User: The target is the bacterial ribosomal silencing factor RsfS: MIQCARLAQEKKAAAIRALDVRENATFTDYFLLCSGTSDRQVTAVASHIEESLKRDGLRPMGVEGIREGRWVLIDYDDFVVHVFLDSVRDFYQFDRLWGSAPEIPIPEDR

The starting design is an 83-residue minibinder: SSPAEEAAERDRRNAQADNRIMARFVKLLIRMMKENAGGDPKVQEVVKDLENLQKKLAKPPENTQEPKKLVQELAKIMAKLAQ

Structure prediction before any mutation:
Amino acid sequence: MIQCARLAQEKKAAAIRALDVRENATFTDYFLLCSGTSDRQVTAVASHIEESLKRDGLRPMGVEGIREGRWVLIDYDDFVVHVFLDSVRDFYQFDRLWGSAPEIPIPEDR
Amino acid sequence: SSPAEEAAERDRRNAQADNRIMARFVKLLIRMMKENAGGDPKVQEVVKDLENLQKKLAKPPENTQEPKKLVQELAKIMAKLAQ
């Protein structure tokens, strides 16, 4: 999952949050959240993550929204990647959905 | 088509796409909660509410504001877990 955050940084994704949603009663996965400023950047970030992980032998269980570039959901079973157009993320207030999920620190882009 | 008609059509397509992605996310939440709930009545109530929301998301949106209302509904459902 930290690798996904680094891949998002390589395409200059913004507002990157890695969330631990494994709380015993509710969630078993990690979420990565990040944003782009255009539909083309959103698609580029998502494609970069998917293609790079495929080279490492990791294939998604599903990919939704990559063509539209508004909200891309990449399901890797034990972690989920969300790449948002920043205006869509703000319009729907998606960050409110996560409640108090613990946040995993992201190393600074090098 | 006029610019206003093209914008309205784009907004309808966007609302439909947003609902599709939200439905996939709700399905994922249901899976995760069923795997971890162990029969907790609060979690079972939330799963039932998510399944009802999933049915709403499966229909074409009635207007361009409906997806936002459905996300607000999702937020209310998820807030039950904090009670």

Where does it sit?

Advisor: Binder helix 1 lies across a target sheet bearing W71 and L73, bordered by charged residues. Binder helix 3 meets the target's helical F91, Y92 and L97. Every structure and outcome here is a computed prediction, not a laboratory measurement.

User: Would M22I make the complex more or less stable?

Advisor: About equally stable, by prediction. Both side chains rest on target W71 from helix 1, suggesting that either nonpolar shape serves. The starting design remains the current lead.

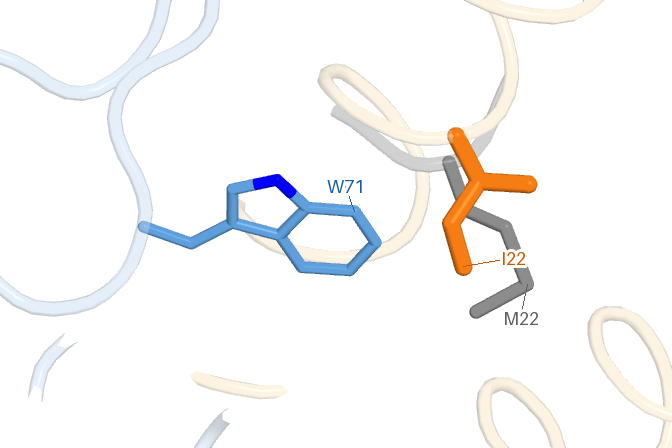
M22I beside target W71, with the old side chain gray, the new one orange and target residues blue. Only one of the repeated predictions is pictured each time, with dashes for its possible hydrogen bonds; a bond that most other predictions lack is treated as absent in the text.

User: Is L29V with V71N a gain-of-binding mutant?

Advisor: No, it is predicted to lose binding. On helix 1, the shorter V29 no longer reaches target F27. On helix 3, N71 keeps target Y92 and hydrogen-bonds to its backbone, but leaves F94. Either loss of nonpolar contact could be responsible.

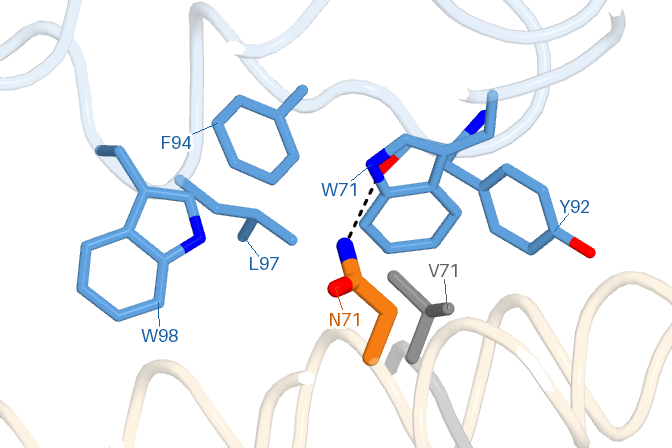
V71N among target Y92, F94 and L97.

User: Does binding survive R24T with F25N intact?

Advisor: No, predicted binding weakens. In helix 1, T24 trades a salt bridge to target E64 for a hydrogen bond. Binder F25 nestles against target F31, H82 and W98, whereas N25 only grazes the area. A small polar group probably suits this aromatic patch poorly, though the two effects are not separated.

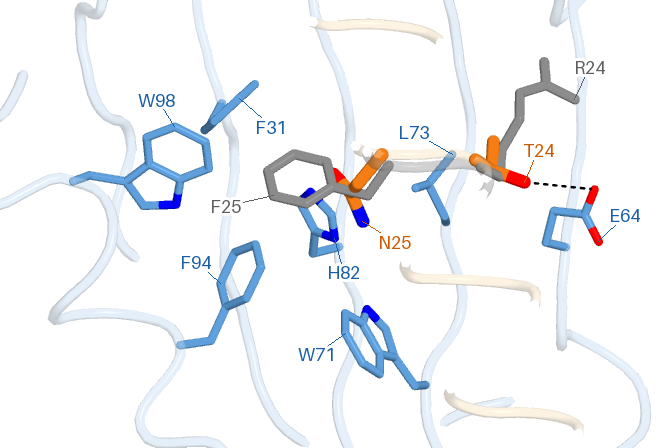
R24T and F25N with target F31, E64, H82 and W98.

User: Is the mutant with D18Y and F25I a poorer binder than the current lead?

Advisor: Yes, far poorer in the prediction. Tyrosine cannot reproduce the salt bridge from binder D18 to target R70, and isoleucine removes the ring facing target F31 and W98. Both may matter, but the mutant cannot be placed reliably, so its contacts are unknown.

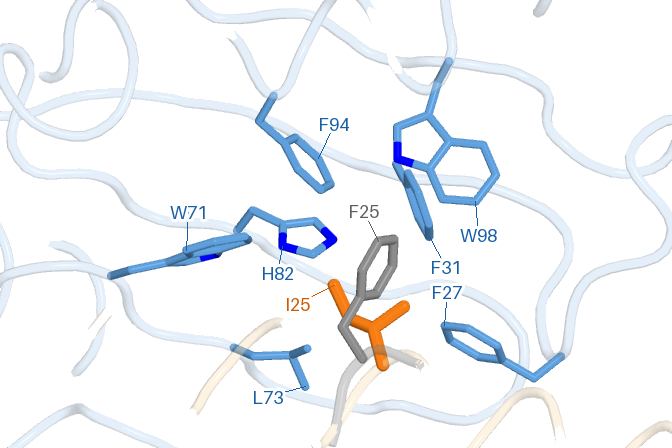
F25I with target F31, H82 and W98.

User: True or false: with P67V, binding falls below that of the current lead.

Advisor: False; it is predicted to bind far better. Valine, like proline, touches target Y92, while binder T64 and Q65 now reach target F91, and binder M32 adds target T28. Valine restores a backbone NH, which may let the start of helix 3 settle more favorably. This mutant becomes the current lead.

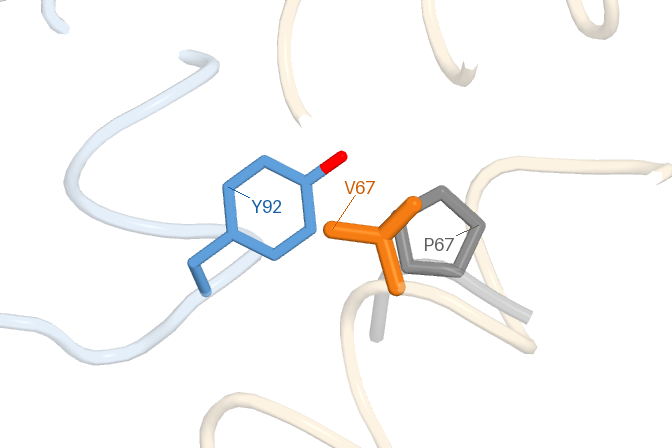
P67V beside target Y92.

User: Would R31V with T64W make the complex more or less stable?

Advisor: Much less stable, as modelled. On helix 1, V31 gives up salt bridges to target D75 and D77 and contact with M61. Binder W64 keeps target F91 and adds R70, while binder Q65 loses F91. The missing charge pairs are a plausible cause, but the bulky tryptophan may contribute.

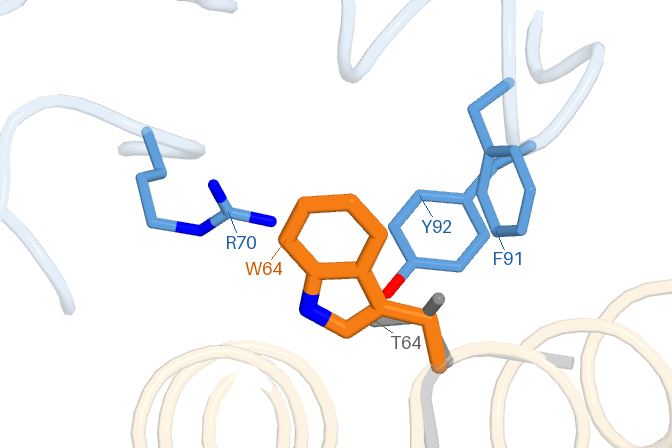
T64W with target R70, F91 and Y92.

User: Does I21W count as a gain-of-binding replacement?

Advisor: No, predicted binding drops sharply. From helix 1, tryptophan keeps target G65 and W71 but leaves E64 for E68 and R70. Further along, binder R24, L28 and R31 each lose a contact, suggesting that the large ring displaces the helix.

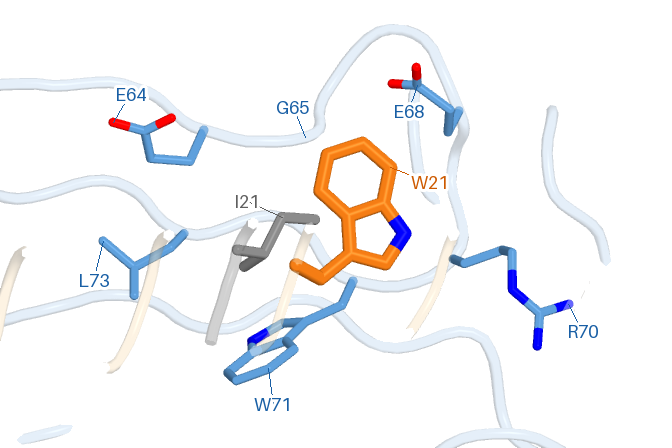
I21W among target E64, E68, R70 and W71.

User: Does binding hold up under I21F with V71I?

Advisor: No, it is expected to weaken greatly. Binder F21 adds target V72 and L73, and I71 keeps valine's partners, yet binder R24, R31 and M78 lose contacts. Crowding at position 21 would fit the tryptophan result too, although V71I may share the blame.

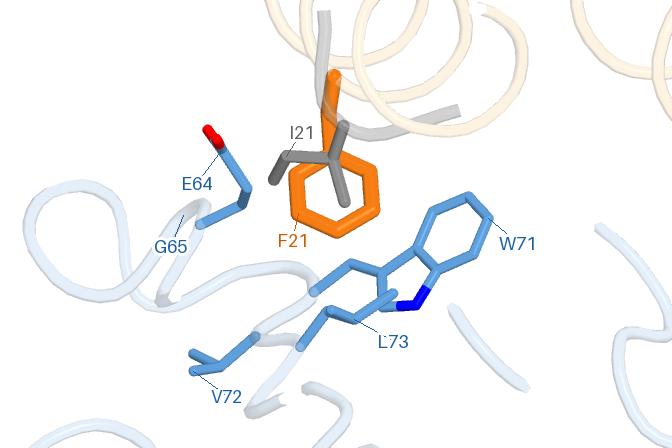
I21F with target E64, W71, V72 and L73.

User: Does N14L with K68L give a poorer binder than the current lead?

Advisor: Yes, a poorer one by prediction. Binder L14 still touches target R70. On helix 3, L68 stays against target F91 and Y92 but cannot make lysine's hydrogen bond to the F91 backbone, and binder Q65 loses F91 too. That bond may matter, though neither replacement appears alone.

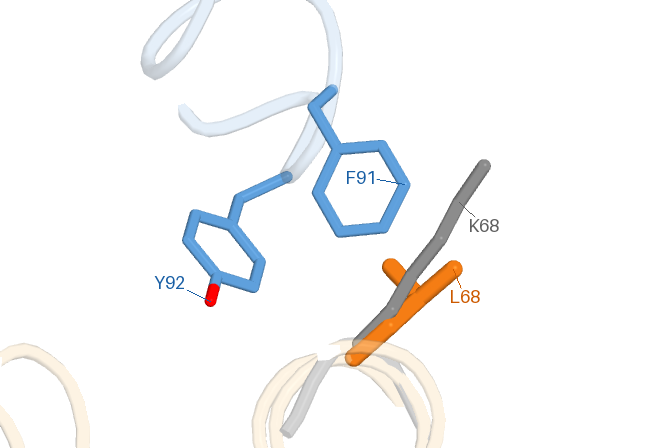
K68L beside target F91 and Y92.

User: True or false: R24Y with Q65Y binds less well than the current lead.

Advisor: False; computed binding is about the same. Binder Y24 keeps target E64 and L73 and adds a hydrogen bond to D75, while Y65 only brushes target F91. Gains and losses may cancel, and neither replacement is kept.

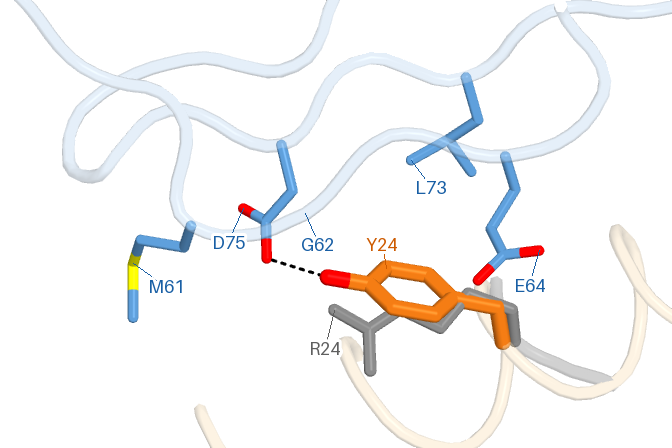
R24Y with target E64, L73 and D75.

User: With M33Y, would the complex be more or less stable?

Advisor: Its predicted stability hardly changes. This helix 1 side chain moves from F27 to A25 along a target loop, and binder M78 also loses F27. The loop seems to tolerate either arrangement, and the current lead stands.

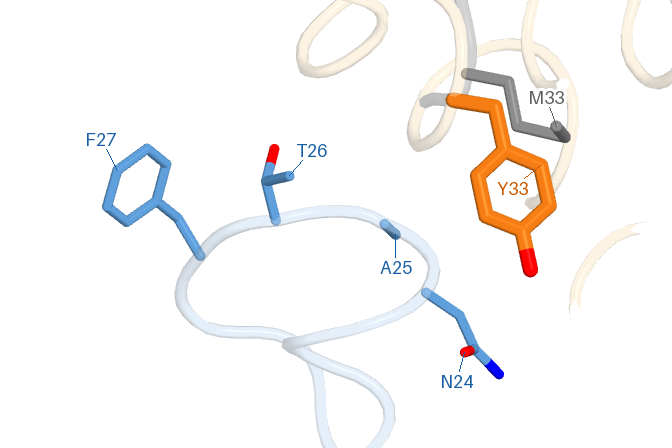
M33Y beside target A25 and F27.

User: Should I21T with M32D be considered a gain-of-binding mutant?

Advisor: Yes, it gains predicted binding. The compact T21 still rests on target W71 and now hydrogen-bonds to its backbone. Binder D32 keeps target F27 but sits near the like charges of D29 and D77. The new bond may outweigh that repulsion, but neither replacement can be credited alone. Both join P67V in the current lead.

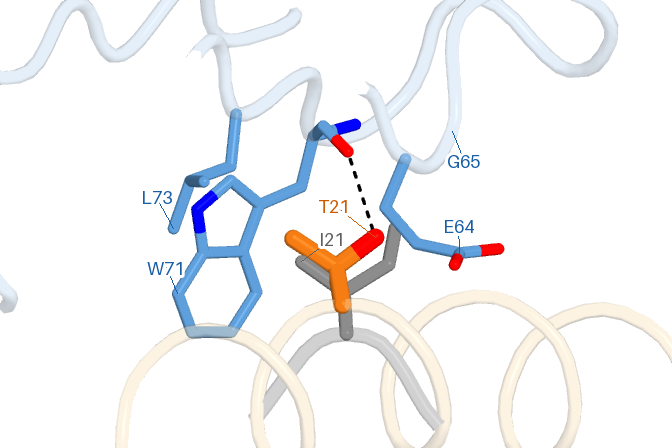
I21T with target E64, G65, W71 and L73.

User: Does binding survive F25L intact?

Advisor: Yes, it is modelled as intact. Leucine keeps target F31, L73 and H82 and adds W71, while losing F94 and W98. A suitably shaped nonpolar side chain seems sufficient without a ring. The current lead retains F25.

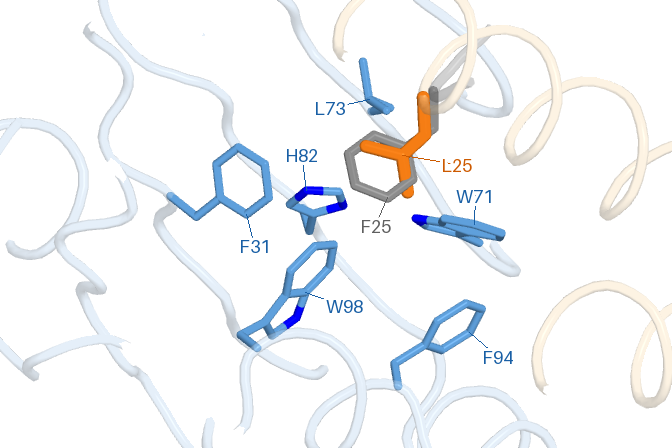
F25L among target F31, W71, L73 and H82.

User: Is the N19L mutant a poorer binder than the current lead?

Advisor: Yes, it is predicted to be far poorer. N19, on helix 1, has no lasting contact with the target, and the mutant has no dependable bound arrangement. The contacts do not explain this result.

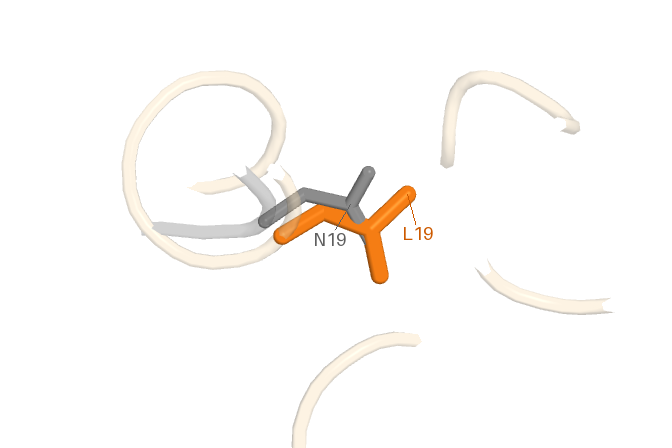
N19L laid onto the current lead's pose, with no target residue close enough to draw.

User: True or false: N14Q leaves binding below that of the current lead.

Advisor: False; it is expected to bind just as well. The longer amide on helix 1 meets target R70 as asparagine does, so its extra reach seems to add little. N14 stays.

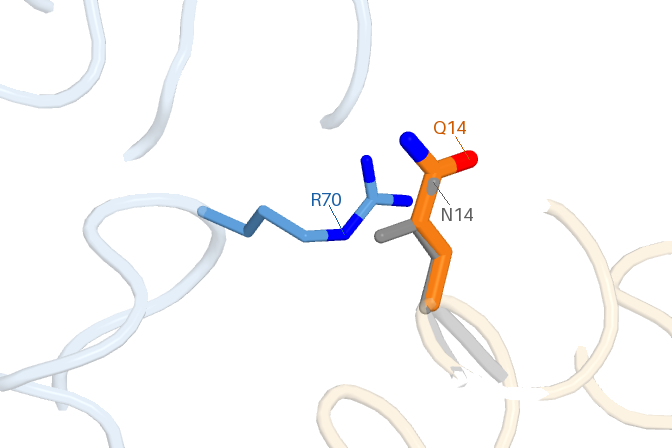
N14Q beside target R70.

User: Would N14S with V67I raise or lower the stability of the complex?

Advisor: Computed stability stays about level. Binder S14 still touches target R70, and I67, branched and nonpolar like valine, still meets target Y92. Neither is carried forward.

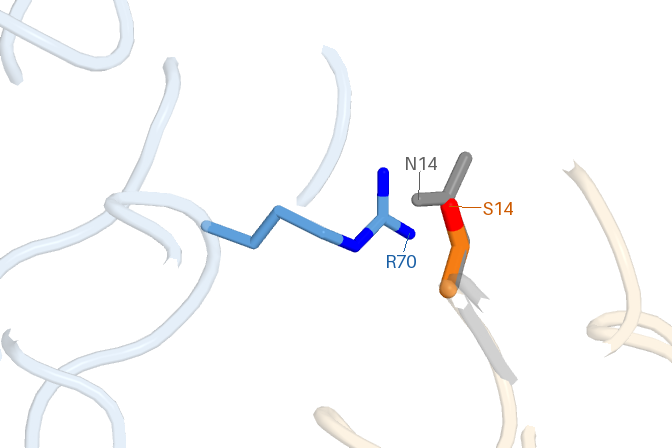
N14S beside target R70.

User: Is D18E a gain-of-binding replacement?

Advisor: No, its predicted effect is neutral. Glutamate preserves the salt bridge to target R70 and the hydrogen bond to Y92, and adds contact with V88, while binder L74 loses target L97. The acidic group appears to matter more than its reach. D18 stays.

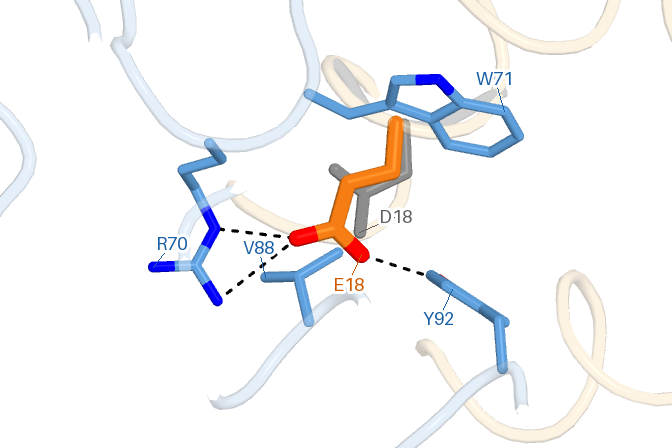
D18E with target R70, V88 and Y92.

User: Does binding come through L28I intact?

Advisor: Yes, it is predicted to be about unchanged. Both isomers lie against target L73, D75 and V80 from helix 1, so branching seems unimportant here. The current lead keeps L28.

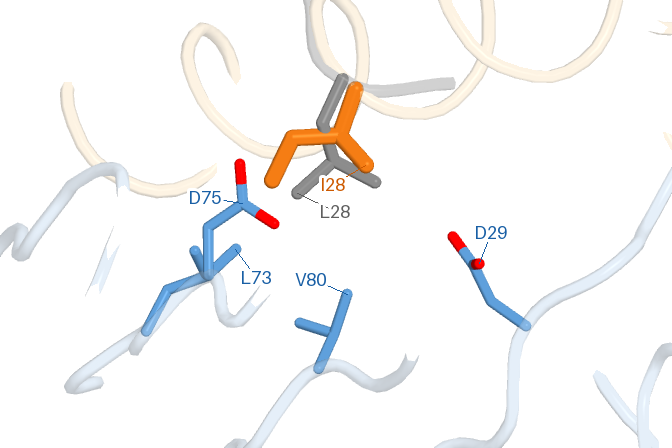
L28I with target L73, D75 and V80.

User: Which design ranks best overall?

Advisor: The one carrying I21T, M32D and P67V, with a confidently modelled interface and far better predicted binding than the start: SSPAEEAAERDRRNAQADNRTMARFVKLLIRDMKENAGGDPKVQEVVKDLENLQKKLAKPPENTQEVKKLVQELAKIMAKLAQ

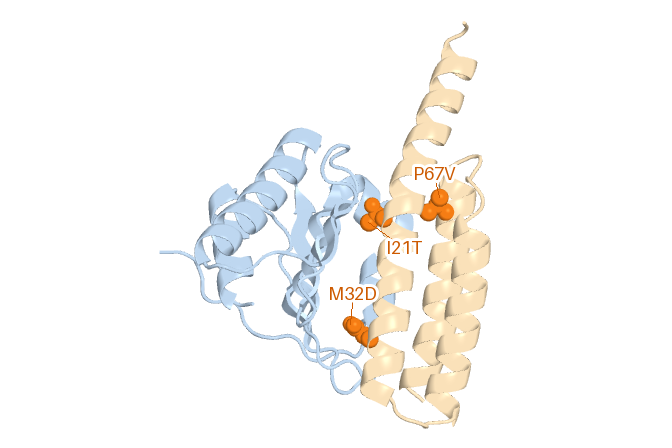
The whole final complex, with the target pale blue, the binder pale orange and side chains that differ from the start as orange spheres.

User: What does this target want from a binder?

Advisor: The predictions favor a nonpolar center with polar partners around it. On binder helix 1, that means phenylalanine or leucine at 25 against target F31 and H82, leucine or isoleucine at 28, and probably leucine at 29 to reach target F27. Position 21 does best compact, with threonine, seen only alongside D32, bonding to the target's W71 backbone. An acid at 18 pairs with target R70, and arginine at 31 with target D75.

On helix 3, they favor valine over proline at 67, with isoleucine apparently tolerated. Lysine at 68 and valine at 71 complete the contact with target F91 and Y92.

They disfavor large rings at 21 and leucine at 19. Judging from paired replacements only, they also disfavor small polar residues at 25 or 71 and removing the charged side chains at 18, 31 or 68.